# Mutating a nanobody against a Chloroflexota nitroreductase

Our target is a nitroreductase from Chloroflexota.

The target sequence: MNKFGNYLSEVFKENFKLIKYFSKFHLWVLRISKYTFLNSLIGIPVLVLITTGRSSGKERYAPLTYFPDEDSFMIVASNGGNKIPPNWYRNLIKQDLVNVIINNENYKCTYNVLESEEREIAWIKINKIYSKYSEYEEISGRVIPVIKLTPIN

The starting nanobody, numbered sequentially along its chain: QVQLVESGGGLVQAGGSLRLSCAASGYTSSILARGWFRQAPGKEREGVAAMNLNTGRTLYADSVKGRFTISRDKGKNTVYLQMDSLKPEDTATYYCAAAIRVGPGLLGYQWGQGTQVTVSS

Predicted structure:
């Protein structure tokens, strides 16, 4: 990681004091518009992941871009290249099931953190759509998790 | 990189009107949406109004529809909240907000310092 990667990490730290409000604006406009306002970022669709805070026990809501994969949805725990994974990922791995809101519909999902060849295949597909994730991985100094969310019957 | 400054708060009688302003400075071309939130004592901060800066589309909380209007002056990088037919329950600290592109594929959110609106009976 060079000076450029350290600079981006420091910029993210400077915005940390706003994290409790990070998604509040986005969550509100999604909900009140029935998922028609800011429901995509740069042409990539957005879902809301619902986890249970691992310390607080409270529901946590994270608007995330996602990548459809057959009957499943892939999300990426990049945290914008931060060395620390996002809180929603740290919550998710403590749970067996998660809830996801897509197009104003709630889905209960299992998840699989992709590994090895499956992760690499998914990573290539995702980077064809949004190539900046590879840059985030280089900056973060970690392997960025790719999570496959699968709705249950 | 984006600073938001609210103004226009104050004391007003029920039934009166007030106009809030929110001036943006810095990397304003990176702002995708602007909005207004409010927080009354002992309550959670709640959404009031929002505008998509690319499409001009607006959203309003049900409690303020028909009474409040969000608008903008593109030349001054300023959004307004015109508040008409004010009620005591509109008493709150009003915050402006922006959804900002802070990096490739990364959104951040900036908030103003807040301005007090008090509506007396």

Every structure and every effect on binding here comes from computation, not from measurement.

## Pro104→Val

We begin in the binder's CDR3 with Pro104→Val, and computed binding is essentially unchanged. Proline hydrogen-bonds through its backbone to the target's Tyr130 and Tyr136 and rests against Lys132. Valine preserves all this and adds packing on Tyr130. Backbone bonds need no particular side chain, which may explain the tolerance. The starting design remains our incumbent, the best so far.

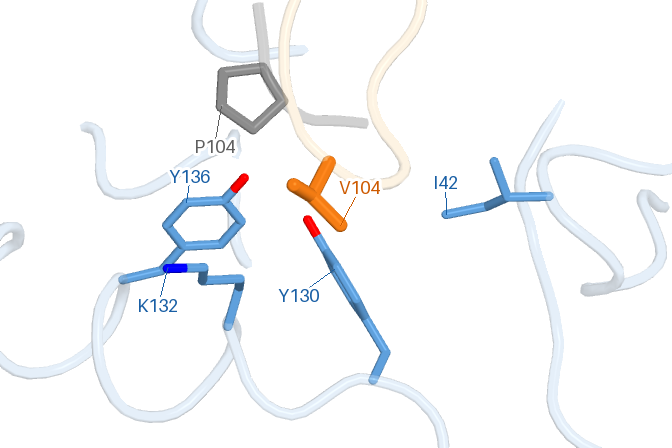
Pro104→Val beside the target's Tyr130, Lys132 and Tyr136, with the old side chain gray, the new one orange and target residues blue. Each close-up shows one of several predicted models, with close polar atoms joined by dashes; the description keeps to bonds found in a majority of the models.

## Leu107→Ile

Leu107→Ile, also in CDR3, is predicted to bind about as tightly as the incumbent. Either isomer lies against Leu41 in a target loop, so moving the branch point seems to matter little. Small contact gains and a loss elsewhere bring no net change, and leucine stays.

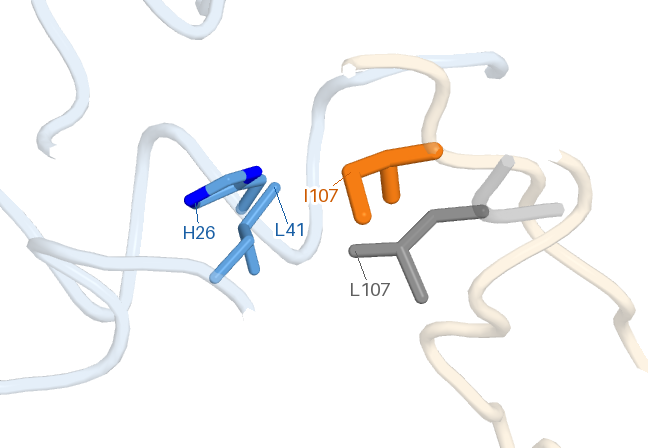
Leu107→Ile with the target's His26 and Leu41.

## Leu106→Asp

Next door, Leu106→Asp is predicted to improve binding. Leucine only grazes the target's Gly80 and Tyr136. Aspartate packs against Gly80 and hydrogen-bonds to its backbone and to Ser78. A carboxylate is a good acceptor for hydroxyl and amide groups, so it plausibly suits this polar loop better than a hydrocarbon does.

The binder's Arg101 also gains contact with the target's Leu41 and a hydrogen bond to Tyr130, while Pro104 loses its own bond to that tyrosine. This mutant becomes the incumbent.

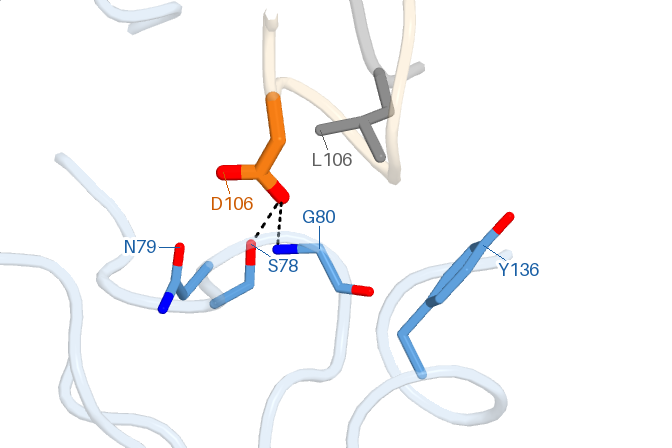
Leu106→Asp with the target's Ser78, Asn79, Gly80 and Tyr136.

## Ala33→Met

With Ala33→Met in CDR1, computed binding goes down sharply. The alanine sits against the target's Phe25 and Leu38. The mutant yields no reliable pose, so we cannot read its contacts, but a reasonable guess is that methionine is too long for a space that a methyl group already fills. We keep alanine.

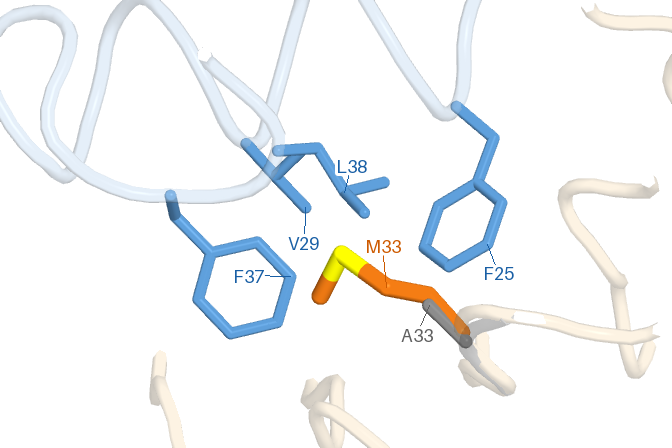
Ala33→Met laid onto the earlier design's pose, with the target's Phe25, Val29, Phe37 and Leu38.

## Leu59→Val

In CDR2, Leu59→Val is predicted to bind more weakly. Leucine spans Val29, Ile32 and Ser33 on a target helix, along with the target's Phe37 in the following loop. Valine holds on to Ile32 and Phe37 and picks up Trp28, but lets go of Val29 and Ser33. The binder's Arg101 also loses its bond to Tyr130. The patch seems to need leucine's reach, and leucine stays.

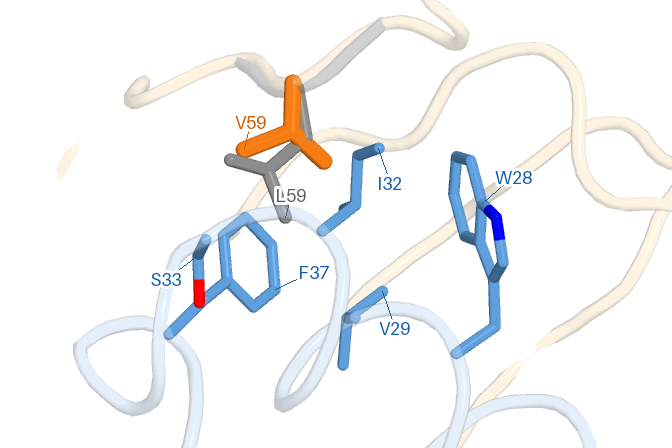
Leu59→Val, the old binder laid onto the new pose, with the target's Trp28, Val29, Ile32, Ser33 and Phe37.

## Ala50→His

Ala50→His, again in CDR2, is predicted to impair binding severely. Like the binder's Ala33, this alanine touches the target's Phe25. No dependable complex emerges with histidine, so we can only infer that a bulky, polar ring fits poorly against that aromatic side chain. The incumbent stands.

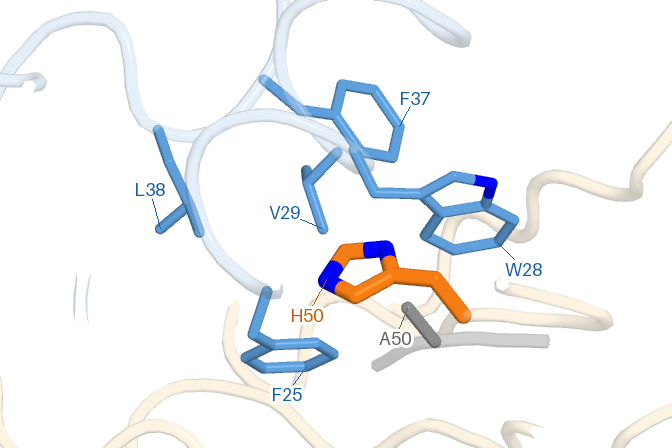
Ala50→His with the target's Phe25, Trp28, Val29, Phe37 and Leu38.

## Arg57→Leu

Computed binding drops steeply with the CDR2 mutation Arg57→Leu. Arginine hydrogen-bonds to both the side chain and the backbone of the target's Thr36, and lies against the target's Phe37. Leucine is shorter and its side chain cannot donate hydrogen bonds. That is a likely cause, although the mutant's placement is too uncertain to check it. Arginine is retained.

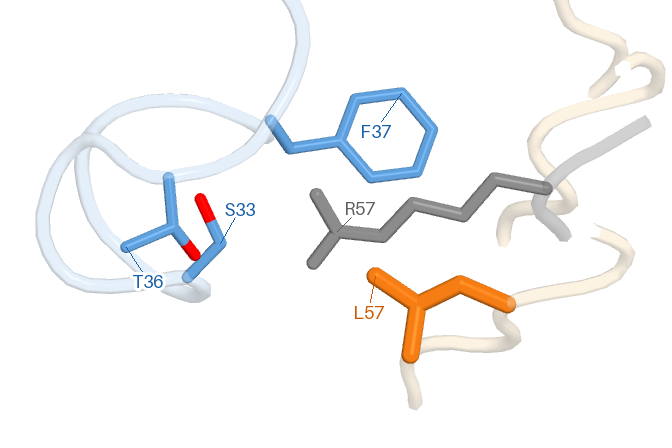
Arg57→Leu with the target's Ser33, Thr36 and Phe37.

## Gly105→Thr

Back in CDR3, the Gly105→Thr mutant is predicted to bind more tightly. Glycine offers just a backbone hydrogen bond to Thr65, on a target strand. Threonine keeps that bond, packs against Thr65, Tyr130 and Tyr133, and hydrogen-bonds to Tyr133. With both a methyl and a hydroxyl, it appears well matched to neighbors that are themselves partly nonpolar and partly polar. Thr105 joins Asp106 in the new incumbent.

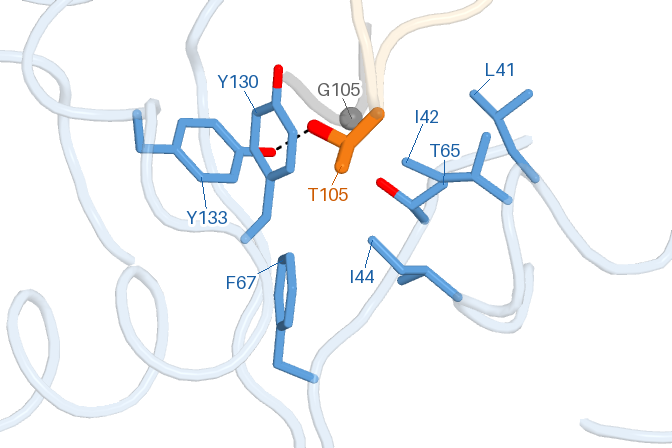
Gly105→Thr among target residues including Thr65, Tyr130 and Tyr133.

## Pro104→Val beside Thr105 and Asp106

We now see Pro104→Val in the updated loop, where it is predicted to leave binding about the same. Here proline packs on the target's Tyr130 and Tyr136. Valine keeps only Tyr130, while the binder's Leu32 and Leu107 pick up contacts with the target's Leu41 and His26, respectively. In neither setting does the proline ring look essential, but valine offers no clear advantage, so proline stays.

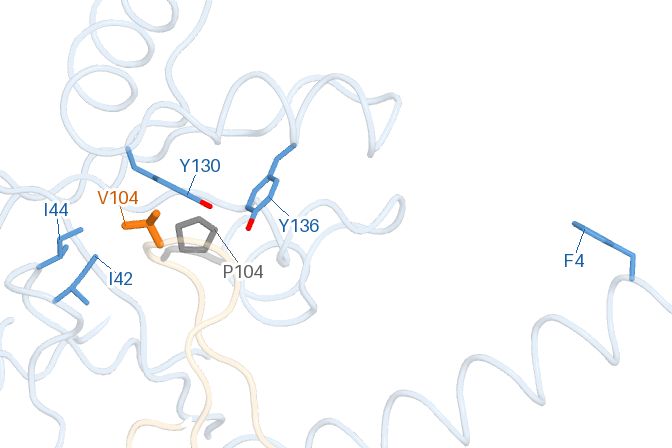
Pro104→Val with target residues including Ile42, Tyr130 and Tyr136.

## Gly108→Tyr

Gly108→Tyr, further along CDR3, makes no real difference to computed binding. Neither glycine nor tyrosine holds a lasting contact with the target. A large ring is apparently tolerated here but has nothing to grip, and the incumbent keeps its glycine.

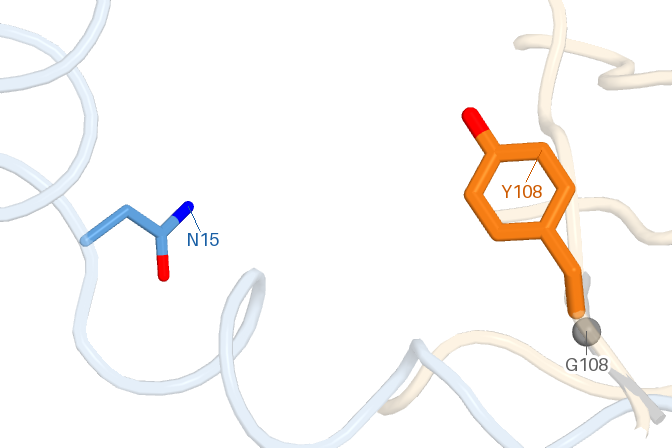
Gly108→Tyr with the target's Asn15.

## Thr105→Ser

Removing a methyl group with Thr105→Ser is predicted to impair binding. Serine keeps the hydrogen bonds to the target's Thr65 and Tyr133, and even adds a side-chain bond to Thr65. What it loses is the packing against Tyr130 and Tyr133. Taken with the glycine result, this suggests that threonine's advantage depends on filling space beside those rings, and that a hydroxyl alone cannot match it. We stay with threonine.

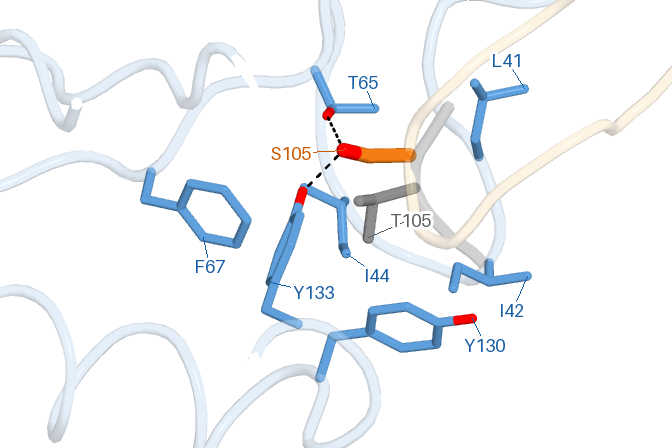
Thr105→Ser among target residues including Thr65, Tyr130 and Tyr133.

## Leu107→Phe

With Leu107→Phe, computed binding goes up. Leucine packs only on the target's Leu41, whereas phenylalanine also reaches His26 on the helix and Val46 on a strand. The binder's Leu32 gains contact with Leu41 as well. Since isoleucine made no difference here, the benefit probably comes from the larger, flat ring bridging these surfaces. The incumbent now carries Thr105, Asp106 and Phe107.

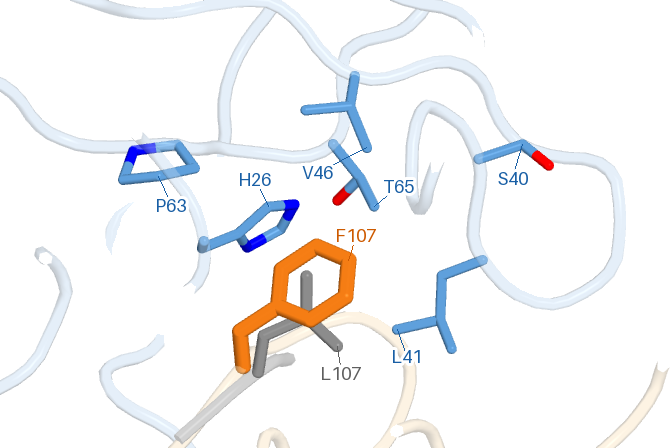
Leu107→Phe among target residues including His26, Leu41 and Val46.

## Phe107→Gly

At the same position, the Phe107→Gly mutant is predicted to bind far more weakly. Packing on the target's His26, Leu41 and Val46 disappears, and glycine merely brushes Phe22. Other contacts rearrange, with the binder's Leu32, Ala33 and Arg45 each losing a partner. Glycine probably leaves a hydrophobic gap and may also loosen the loop. Phenylalanine stays.

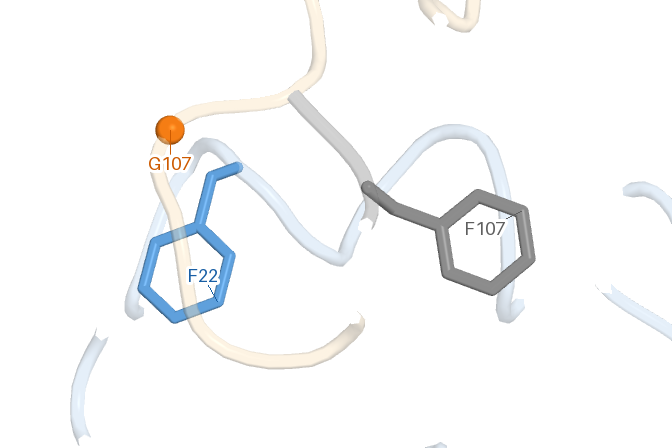
Phe107→Gly, the old binder laid onto the new pose, with the target's Phe22.

## Ala99→Trp

Ala99→Trp, near the start of CDR3, is predicted to impair binding greatly. Alanine touches the target's Phe25, and tryptophan extends to Val29 and Leu38 too. But the binder's Ala33 loses Phe25, and its framework Phe37 loses the target's Lys24 and Trp28. Despite new contacts elsewhere, the large indole seems to disturb the close fit around the helix. Touching more residues need not mean fitting better, and we keep alanine.

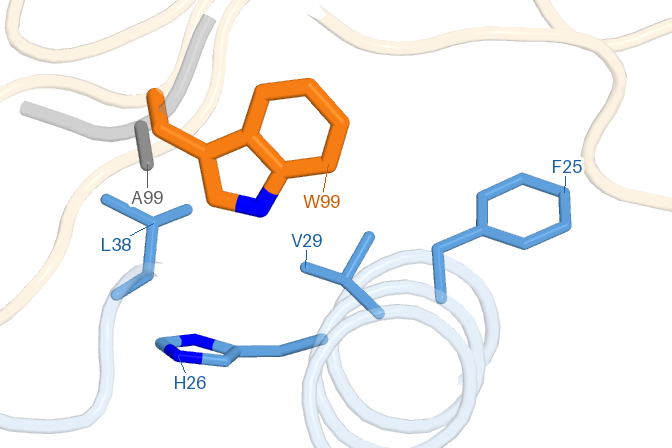
Ala99→Trp with the target's Phe25, His26, Val29 and Leu38.

## Asp106→Ile

Computed binding goes down with Asp106→Ile. The hydrogen bonds to the target's Ser78 and Gly80 vanish, as does the packing on Asn79 and Gly80, leaving isoleucine only skimming that loop and Leu41. The binder's neighboring Thr105 also loses a hydrogen bond to Thr65. Both leucine and isoleucine fall short of aspartate here, which supports a preference for a polar acceptor. Aspartate remains.

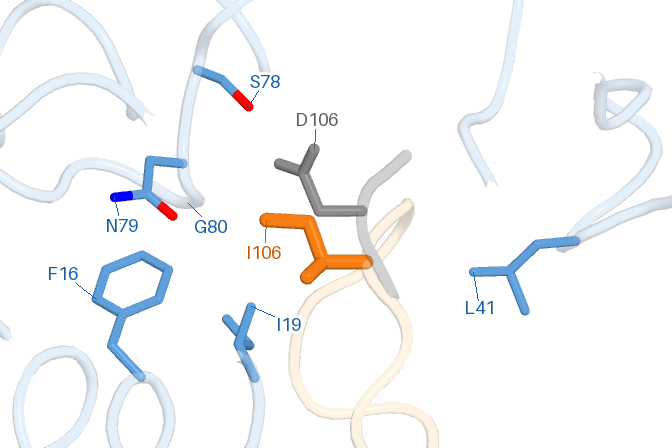
Asp106→Ile with target residues including Leu41, Ser78, Asn79 and Gly80.

## Tyr109→Phe

The CDR3 mutant Tyr109→Phe is predicted to bind more weakly. Tyrosine packs on the target's Phe22, Ser23 and His26 and hydrogen-bonds to His26. Without the hydroxyl, that bond is gone and the pose shifts: phenylalanine lies against Tyr21, Phe22 and Phe25 and makes a backbone-to-backbone bond with Leu18. The hydroxyl may therefore help hold the binder in register along the helix. Tyrosine is kept.

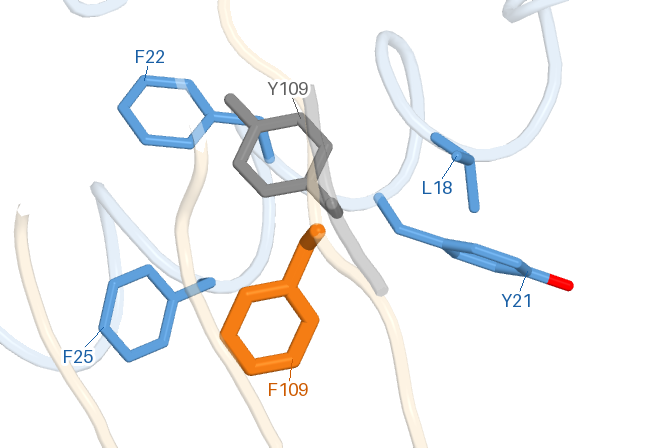
Tyr109→Phe, the old binder laid onto the new pose, with the target's Leu18, Tyr21, Phe22 and Phe25.

## What this target wants from a binder

The best design overall carries Gly105→Thr + Leu106→Asp + Leu107→Phe. It is predicted to bind far more tightly than the starting nanobody, with a confidently modelled interface.

Its sequence: QVQLVESGGGLVQAGGSLRLSCAASGYTSSILARGWFRQAPGKEREGVAAMNLNTGRTLYADSVKGRFTISRDKGKNTVYLQMDSLKPEDTATYYCAAAIRVGPTDFGYQWGQGTQVTVSS

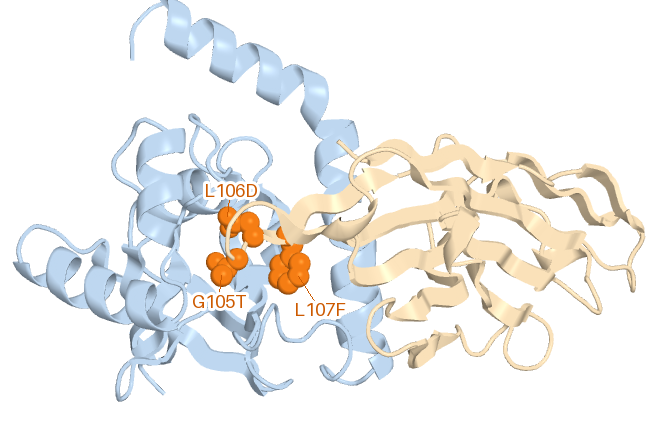
The final complex, target pale blue and binder pale orange, with side chains that differ from the start as orange spheres.

The predictions favor a CDR3 whose side chains each match their own patch of target. Binder position 105 does best with threonine, packing and hydrogen-bonding at Thr65 and Tyr133. Position 106 favors aspartate facing the Ser78–Gly80 loop, and 107 an aromatic ring spanning His26, Leu41 and Val46. Position 109 favors tyrosine, for its bond to His26. Positions 104 and 108 tolerate the substitutions tried.

Around the target's Phe25, the predictions favor small side chains, with alanine at binder positions 33, 50 and 99. They also favor Leu59 for its reach along the helix and Arg57 for its bonds to Thr36. The binder's framework Phe37, Arg45 and Trp111 lie against the same helix, and Arg101 contacts the target's Leu41, Ile42 and Tyr130, though their preferences are untested.

What the predictions advise against is crowding Phe25, trimming the side chains at binder positions 59, 105 or 107, and putting plain hydrocarbon where Arg57, Asp106 and Tyr109 supply hydrogen bonds.